Client: The target is a bacterial arsenate reductase family protein.

Target sequence: MYDFYWYPKCSTCRKAKAKLDELGIDYQAIDLKETPPSQKNFEKWFKEADFPIKKFFNTSGLVYRDLNLKDKLATLSEKEMAELLSSNGMLIKRPLLVKNGQVQQIGFKESSYEKI

Starting minibinder: NKLKKYAKLFIDELTEFIKGIIKVLKQSRRNGWSRRELKDGLIEEIVDFPNFLEELIPAVIQEIKRLLQ

A model of the two together, with the target as the first chain:
């Protein structure tokens, strides 16, 4: 069972969700804006996942740019970065695919999803 | 004033989008990529621009509506 964190109004997220349905993958869809992953989840993932921490951020998003994170991110601790991501789901790179508490995919790449 | 900020953000993001495309094209020529490899590289480098527009356009419309009240 996968946890699929998405923003329903995002076209990339809708494509990823349709791909999961096509592949017959069992998942629970979780609205990133309403129910972002917790700060503890991000702190765990920063240590455990094979992804750089910046990959978790929606760097093209309005909130990211409004907070001037391009210039500030390097000055933040992992705890502070996890707090930011958990406090505003629009900061989180979407879609986010998690299985058994482990991050599987950040963003959508059709070829990567086909290998699930 | 918000509209001026949004205009600057659009220009900045468009610039990064074009730079990303140029970067991928240069890598493709240097490394002799196949058509599929080029497609994958372009998707990875540029997918965020449409997502940014999905956020920006509603924000611009909302601000115009606010200013017209």
């Amino acid at each position: 069972m996968y946890d699929f964190y998405w923003y329903p109004k995002c076209s990339t997220c809708r494509k990823a969700k349709a791909k999961l349905d096509e592949l017959g993958i069992d998942y629970q869809a979780i609205d990133l804006k309403e129910t972002p992953p917790s700060q503890k989840n991000f702190e765990k993932w920063f240590k455990e996942a094979d992804f750089p921490i910046k990959k978790f951020f929606n760097t093209s998003g309005l909130v990211y740019r409004d907070l001037n994170l391009k210039d500030k991110l390097a000055t933040l601790s992992e705890k502070e970065m996890a707090e930011l991501l958990s406090s505003n789901g629009m900061l989180i790179k979407r879609p986010l695919l998690v299985k058994n508490g482990q991050v599987q995919q950040i963003g959508f790449k059709e070829s990567s999803y086909e290998k699930i | 004033n918000k509209l001026k900020k949004y205009a600057k953000l659009f220009i900045d993001e468009l610039t990064e989008f074009i730079k990303g495309i140029i970067k991928v094209l240069k890598q493709s020529r240097r490394n002799g990529w196949s058509r599929r490899e080029l497609k994958d590289g372009l998707i990875e480098e540029i997918v965020d621009f449409p997502n940014f527009l999905e956020e920006l356009i509603p924000a611009v419309i909302q601000e115009i509506k606010r200013l017209l009240q």

Consultant: Every structure and outcome here is a computed prediction, with no laboratory measurement behind it.

Client: What does D48N do, in the binder's second helix?

Consultant: The predicted effect is neutral, so the starting design remains the current lead. Neither version settles convincingly on the target, leaving no contacts to compare.

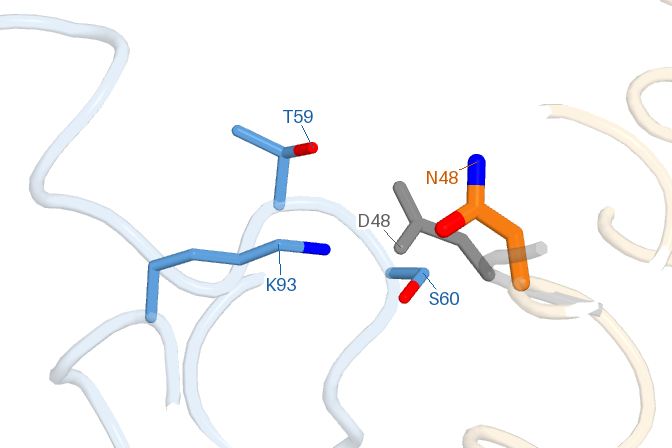
D48N beside target T59, S60 and K93, with the old side chain gray, the new one orange and target residues blue. In every panel, a dashed line is a polar contact in that particular model; the text goes by what most predictions agree on, which may be fewer bonds.

Client: And E16K, in the first helix?

Consultant: It is predicted to strengthen binding and is kept. The binder now takes a defined position, though the contacts don't explain why: the lysine sits near target R65, another positive charge.

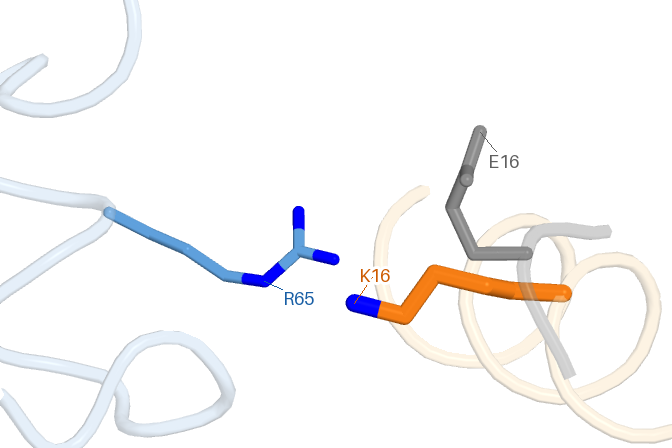
E16K with target R65.

Client: How about R36Q with I43M, both in the second helix?

Consultant: The pair is predicted to be tolerated, with no gain, and is dropped. Binder R36 only brushes target S111 and E114, glutamine brushes S111, and neither side chain at 43 holds a contact. Binder E44 loses its salt bridge to target K109 at no apparent cost.

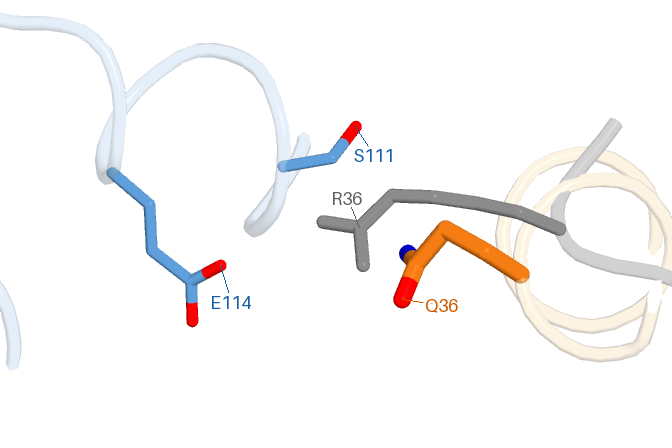
R36Q with target S111 and E114.

Client: What if D40R reverses a charge on that helix?

Consultant: Predicted binding is about the same, so D40 stays. Aspartate rests against target K109 and hydrogen-bonds to S111, while arginine leans on S111 and pairs with E114. Binder E44 also trades its salt bridge for packing on target K109 and hydrogen bonds to S111. These exchanges may cancel out.

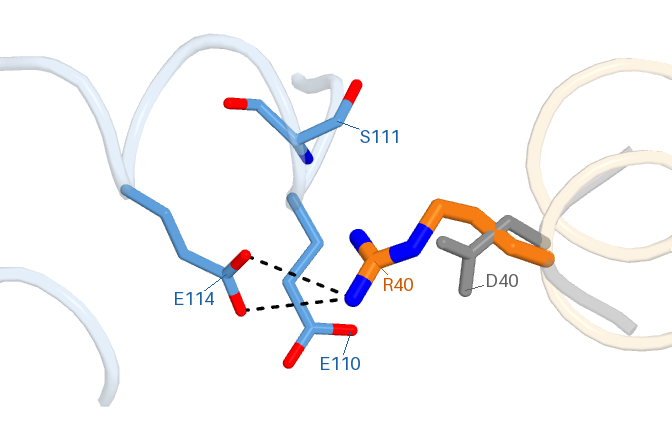
D40R with target E110, S111 and E114, the old binder laid onto the new pose.

Client: And E44D, a turn further along?

Consultant: That is computed to be neutral, and the current lead stands. Both acids form a salt bridge with target K109, so length seems unimportant here.

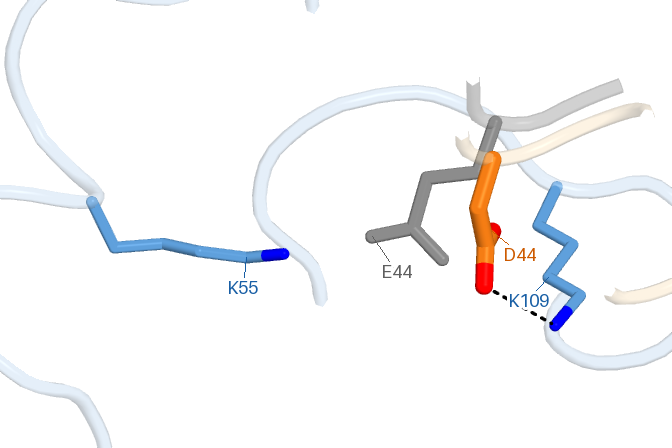
E44D with target K55 and K109.

Client: What comes of V47N, also in the second helix?

Consultant: This replacement is predicted to boost binding and joins the current lead. Asparagine keeps valine's contact with target T12 and adds a hydrogen bond to the backbone of F108, which valine's side chain cannot make and which plausibly explains the gain. Meanwhile, binder I43 settles against target K109, and binder E44 loses its bridge there.

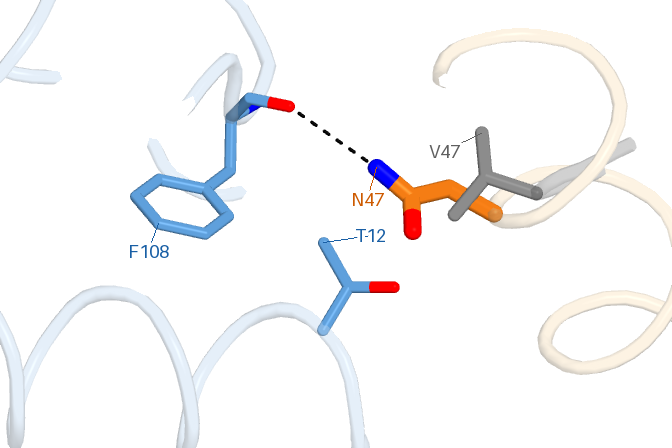
V47N with target T12 and F108.

Client: What about E54I, further down that helix?

Consultant: It is predicted to be severely damaging, so E54 stays. The glutamate lies against target S11, hydrogen-bonding to both its side chain and its backbone. Isoleucine can supply neither bond, which may be why the binder no longer docks reliably.

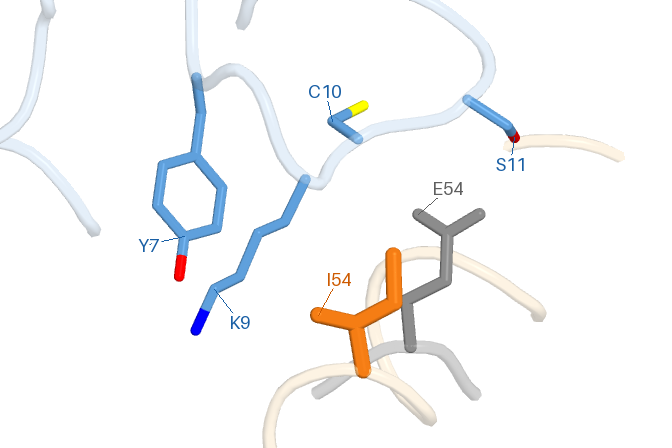
E54I with target Y7, K9, C10 and S11.

Client: And E13Q with N47T, one in each helix?

Consultant: Together they are predicted to weaken binding, and neither is kept. At binder position 13, a salt bridge to target R65 becomes a hydrogen bond. Threonine still touches target T12 but misses the F108 backbone. Binder D48 gains contact with target S60, while binder D40 loses its bond to target S111. Either replacement could be responsible.

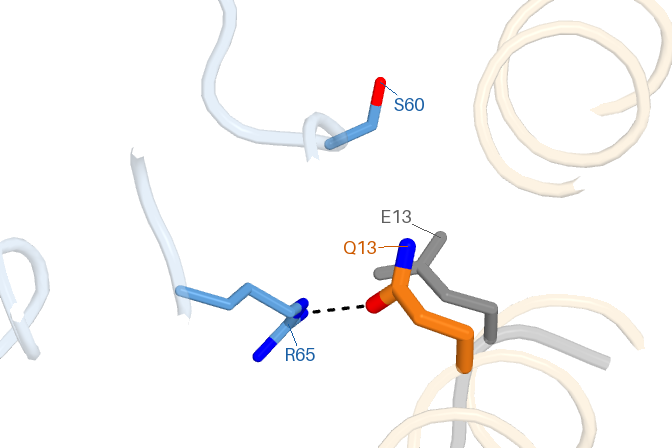
E13Q with target S60 and R65.

Client: How does D48W fare?

Consultant: The predicted effect is strongly negative, so it is discarded. In the current lead, D48 forms a salt bridge with target K93. Tryptophan removes the charge and adds bulk, and either could explain why no dependable arrangement emerges.

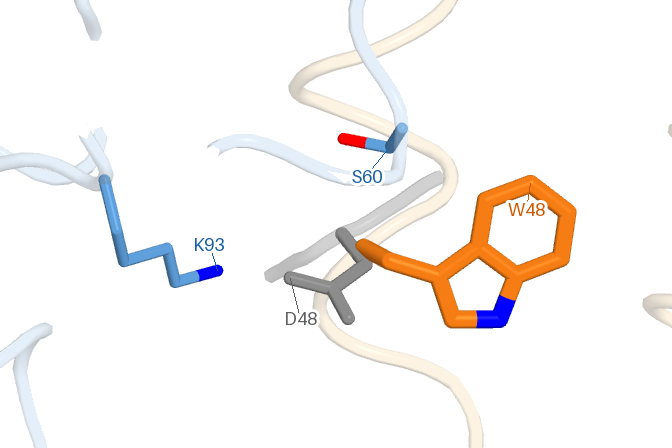
D48W with target S60 and K93.

Client: And F52Y, in the second helix?

Consultant: It is computed to be highly unfavorable, and F52 stays. Phenylalanine rests on target S60, whereas with tyrosine the binder's placement becomes uncertain. Perhaps the hydroxyl has no room, but the contacts don't establish that.

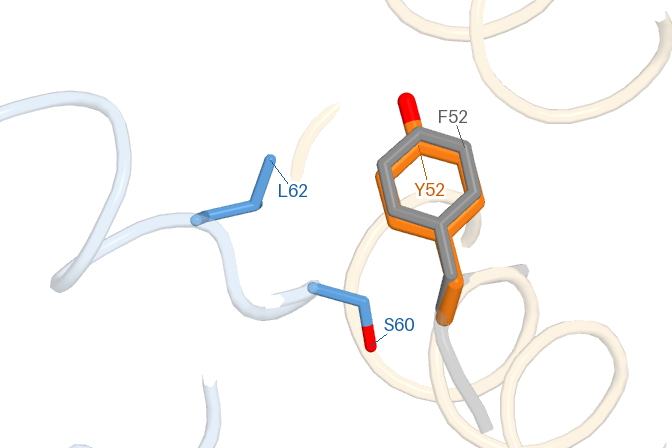
F52Y with target S60 and L62.

Client: What happens when D40W accompanies E44D?

Consultant: The pair is predicted to diminish binding sharply and is dropped. In the current lead, D40 touches target K109 and bonds to S111, while binder E44 pairs with target K55. The variant has no trustworthy docked structure. Tryptophan is a tempting suspect, but E44D was tolerated in a different background, so neither is cleared.

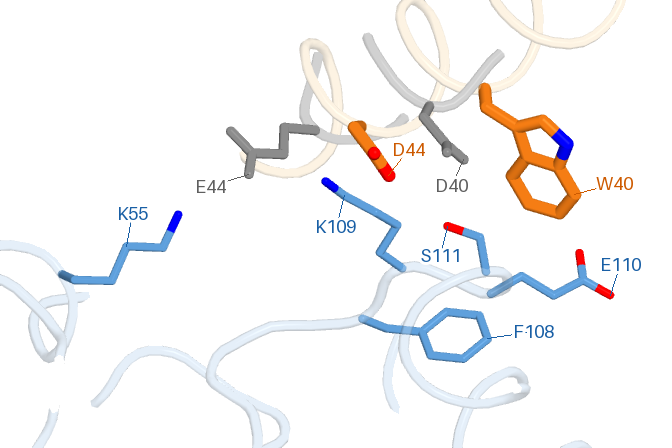
D40W and E44D with target K55, F108, K109, E110 and S111, the variant laid onto the earlier design's pose.

Client: What does L9Y do in the first helix?

Consultant: It is computed to be favorable and is carried forward. Leucine lies against target R65 alone. Tyrosine keeps that contact, extends to target L62 and hydrogen-bonds to D66. A ring with a polar tip seems well suited to this partly greasy, partly charged stretch of target helix.

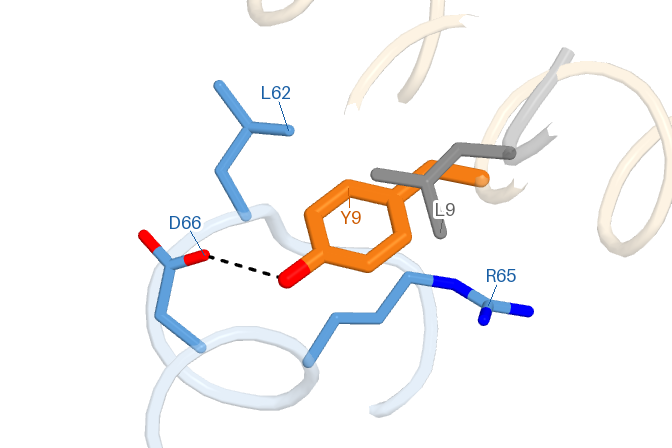
L9Y with target L62, R65 and D66.

Client: Then Y9Q, with L56T in the second helix?

Consultant: This round is predicted to weaken binding greatly, so the current lead holds. Glutamine bonds to target R65 but gives up L62 and D66. Binder L56 only grazes target L62, and threonine instead bonds to R65. Binder N51 gains bonds to target N58, S60 and R94, yet binder D12 loses its bridge to target R65, and binder E13 leaves target S60. New hydrogen bonds apparently need not repay the contacts they displace.

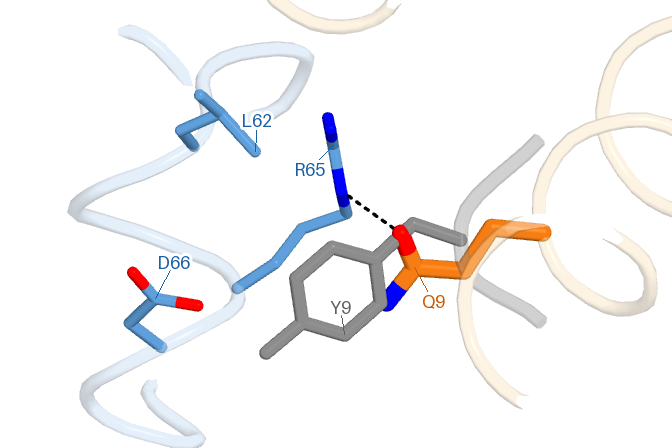
Y9Q with target L62, R65 and D66.

Client: How about T15I in the first helix with I43Q in the second?

Consultant: The combination is predicted to be advantageous, and both enter the current lead. Where isoleucine skims target K109, Q43 lies against it and hydrogen-bonds to the target's E110 backbone. Binder N51 also gains a bond to target S11. Position 15 has no lasting contact either way, so Q43 is the likelier contributor, though this round cannot separate them.

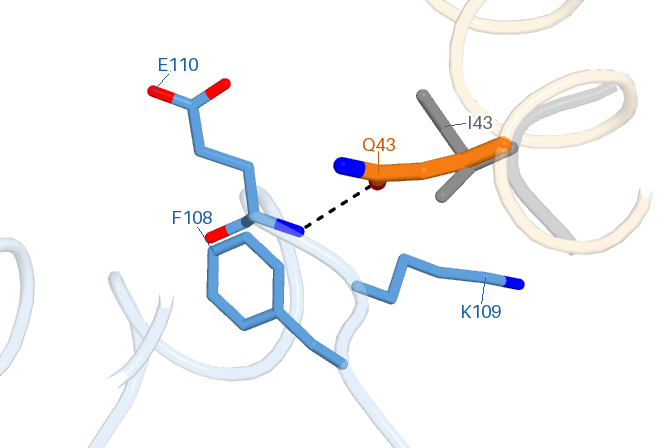
I43Q with target F108, K109 and E110.

Client: And Y9H with E54L?

Consultant: They are computed to be very unfavorable and are set aside. Histidine retains target R65 and D66 but loses L62, while leucine trades the hydrogen bonds at target S11 for contact with K9. Binder Q43, N47 and N51 also lose contacts, despite new packing by binder Y6, D48 and F52. The result echoes E54I, although histidine may share the blame.

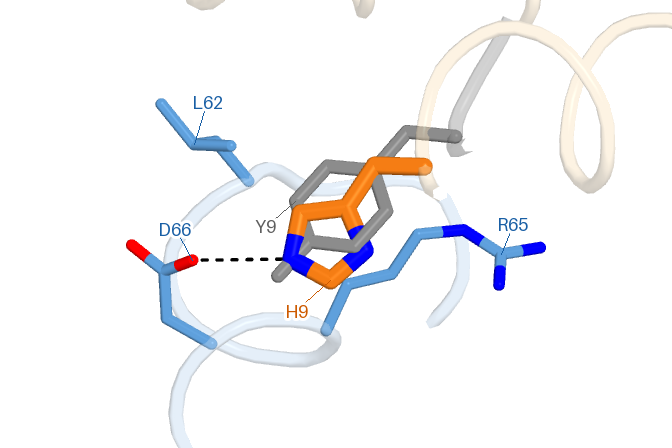
Y9H with target L62, R65 and D66.

Client: What about E13D, which keeps the charge?

Consultant: It is predicted to diminish binding greatly, so E13 stays. Glutamate packs against target S60 and R65, with a hydrogen bond to the first and a salt bridge to the second. The shorter aspartate keeps only the bridge, and binder K16 and F52 also lose hold of target S60. Reach appears to matter.

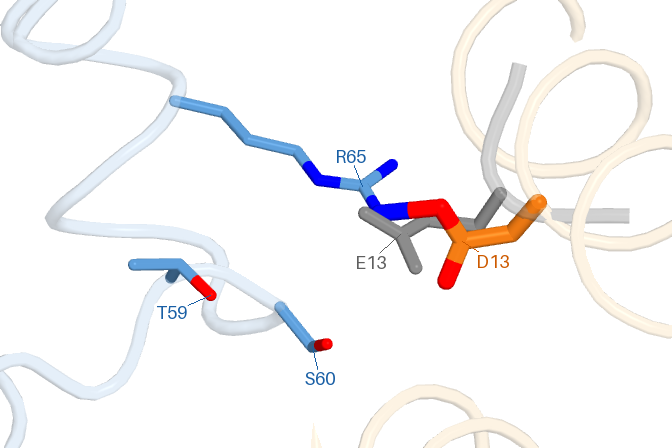
E13D with target T59, S60 and R65.

Client: And E13Q alone, which keeps the length?

Consultant: The predicted effect is negative, though less so, and E13 again stays. Glutamine makes just a hydrogen bond to target R65, losing the salt bridge and the hold on S60. Binder D12's bridge to target R65 and binder K16's bond to target S60 go too. This position seems to need both charge and length.

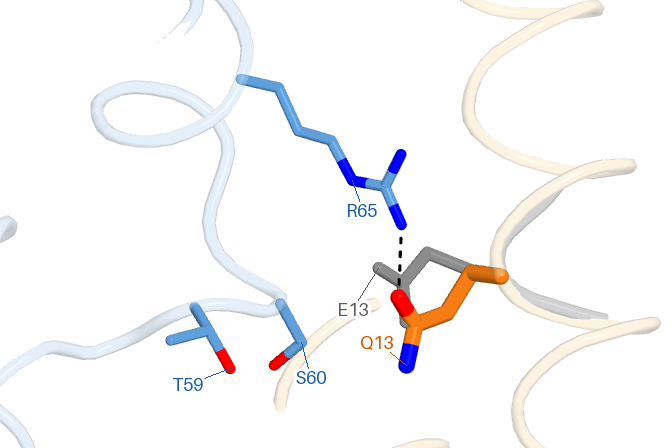
E13Q with target T59, S60 and R65.

Client: What do Y9W and Q43M do together?

Consultant: They are predicted to weaken binding and are not adopted. Tryptophan covers target L62, R65 and D66 without tyrosine's hydrogen bond, and methionine lets go of target K109 and E110. Binder N47 and N51 lose contacts as well. The missing polar bonds may explain it, but neither replacement is isolated.

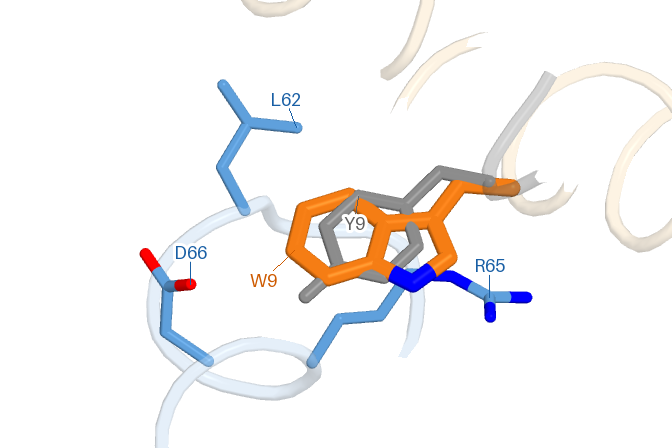
Y9W with target L62, R65 and D66.

Client: And N47I with D48S?

Consultant: That pair is predicted to be damaging, leaving the current lead unchanged. Isoleucine touches target T12 but cannot bond to the F108 backbone. Serine gives up the salt bridge to target K93 and merely grazes S60, while binder N51 loses its bond to target S11. Any of these losses could contribute.

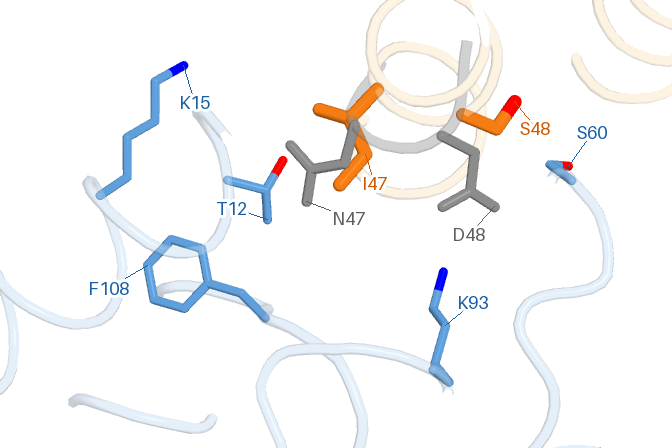
N47I and D48S with target T12, K15, S60, K93 and F108.

Client: Which design ranks highest overall?

Consultant: The one carrying L9Y, T15I, E16K, I43Q and V47N. It is predicted to bind far better than the start, with a confidently modelled interface.

Final sequence: NKLKKYAKYFIDELIKFIKGIIKVLKQSRRNGWSRRELKDGLQEEINDFPNFLEELIPAVIQEIKRLLQ

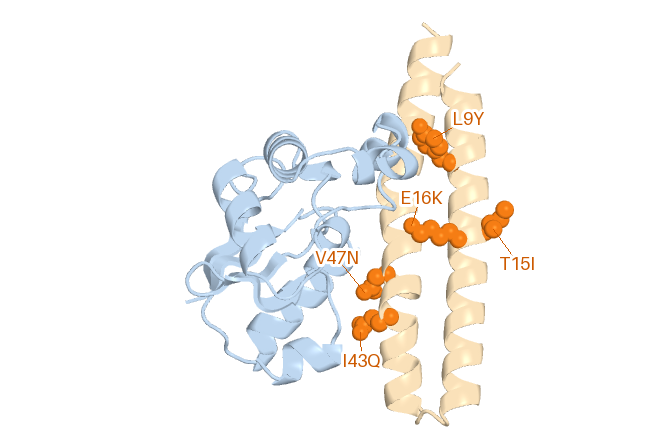
The whole final complex, with the target pale blue, the binder pale orange and side chains that differ from the start as orange spheres.

Client: So what does this target want from a binder?

Consultant: The predictions favor a largely polar interface across two helices. On the first, they favor tyrosine at 9 against target L62, R65 and D66, and glutamate at 13 spanning target S60 and R65. Lysine at 16 also bonds to S60, while binder K5 and D12 pair with target D66 and R65, respectively.

On the second, they favor amides that reach the target's backbone: asparagine at 47 for F108 and, less certainly, glutamine at 43 for E110. They also favor aspartate at 48 for target K93, phenylalanine at 52 on target S60, and glutamate at 54 for target S11. Binder K39, N51 and E55 add contacts, but are never varied.

Positions 36, 40 and 44 appear more forgiving, though D40W with E44D fares badly. The predictions argue against shortening or neutralizing binder E13, adding a hydroxyl to F52, or swapping the acids at 48 and 54 for hydrophobic side chains.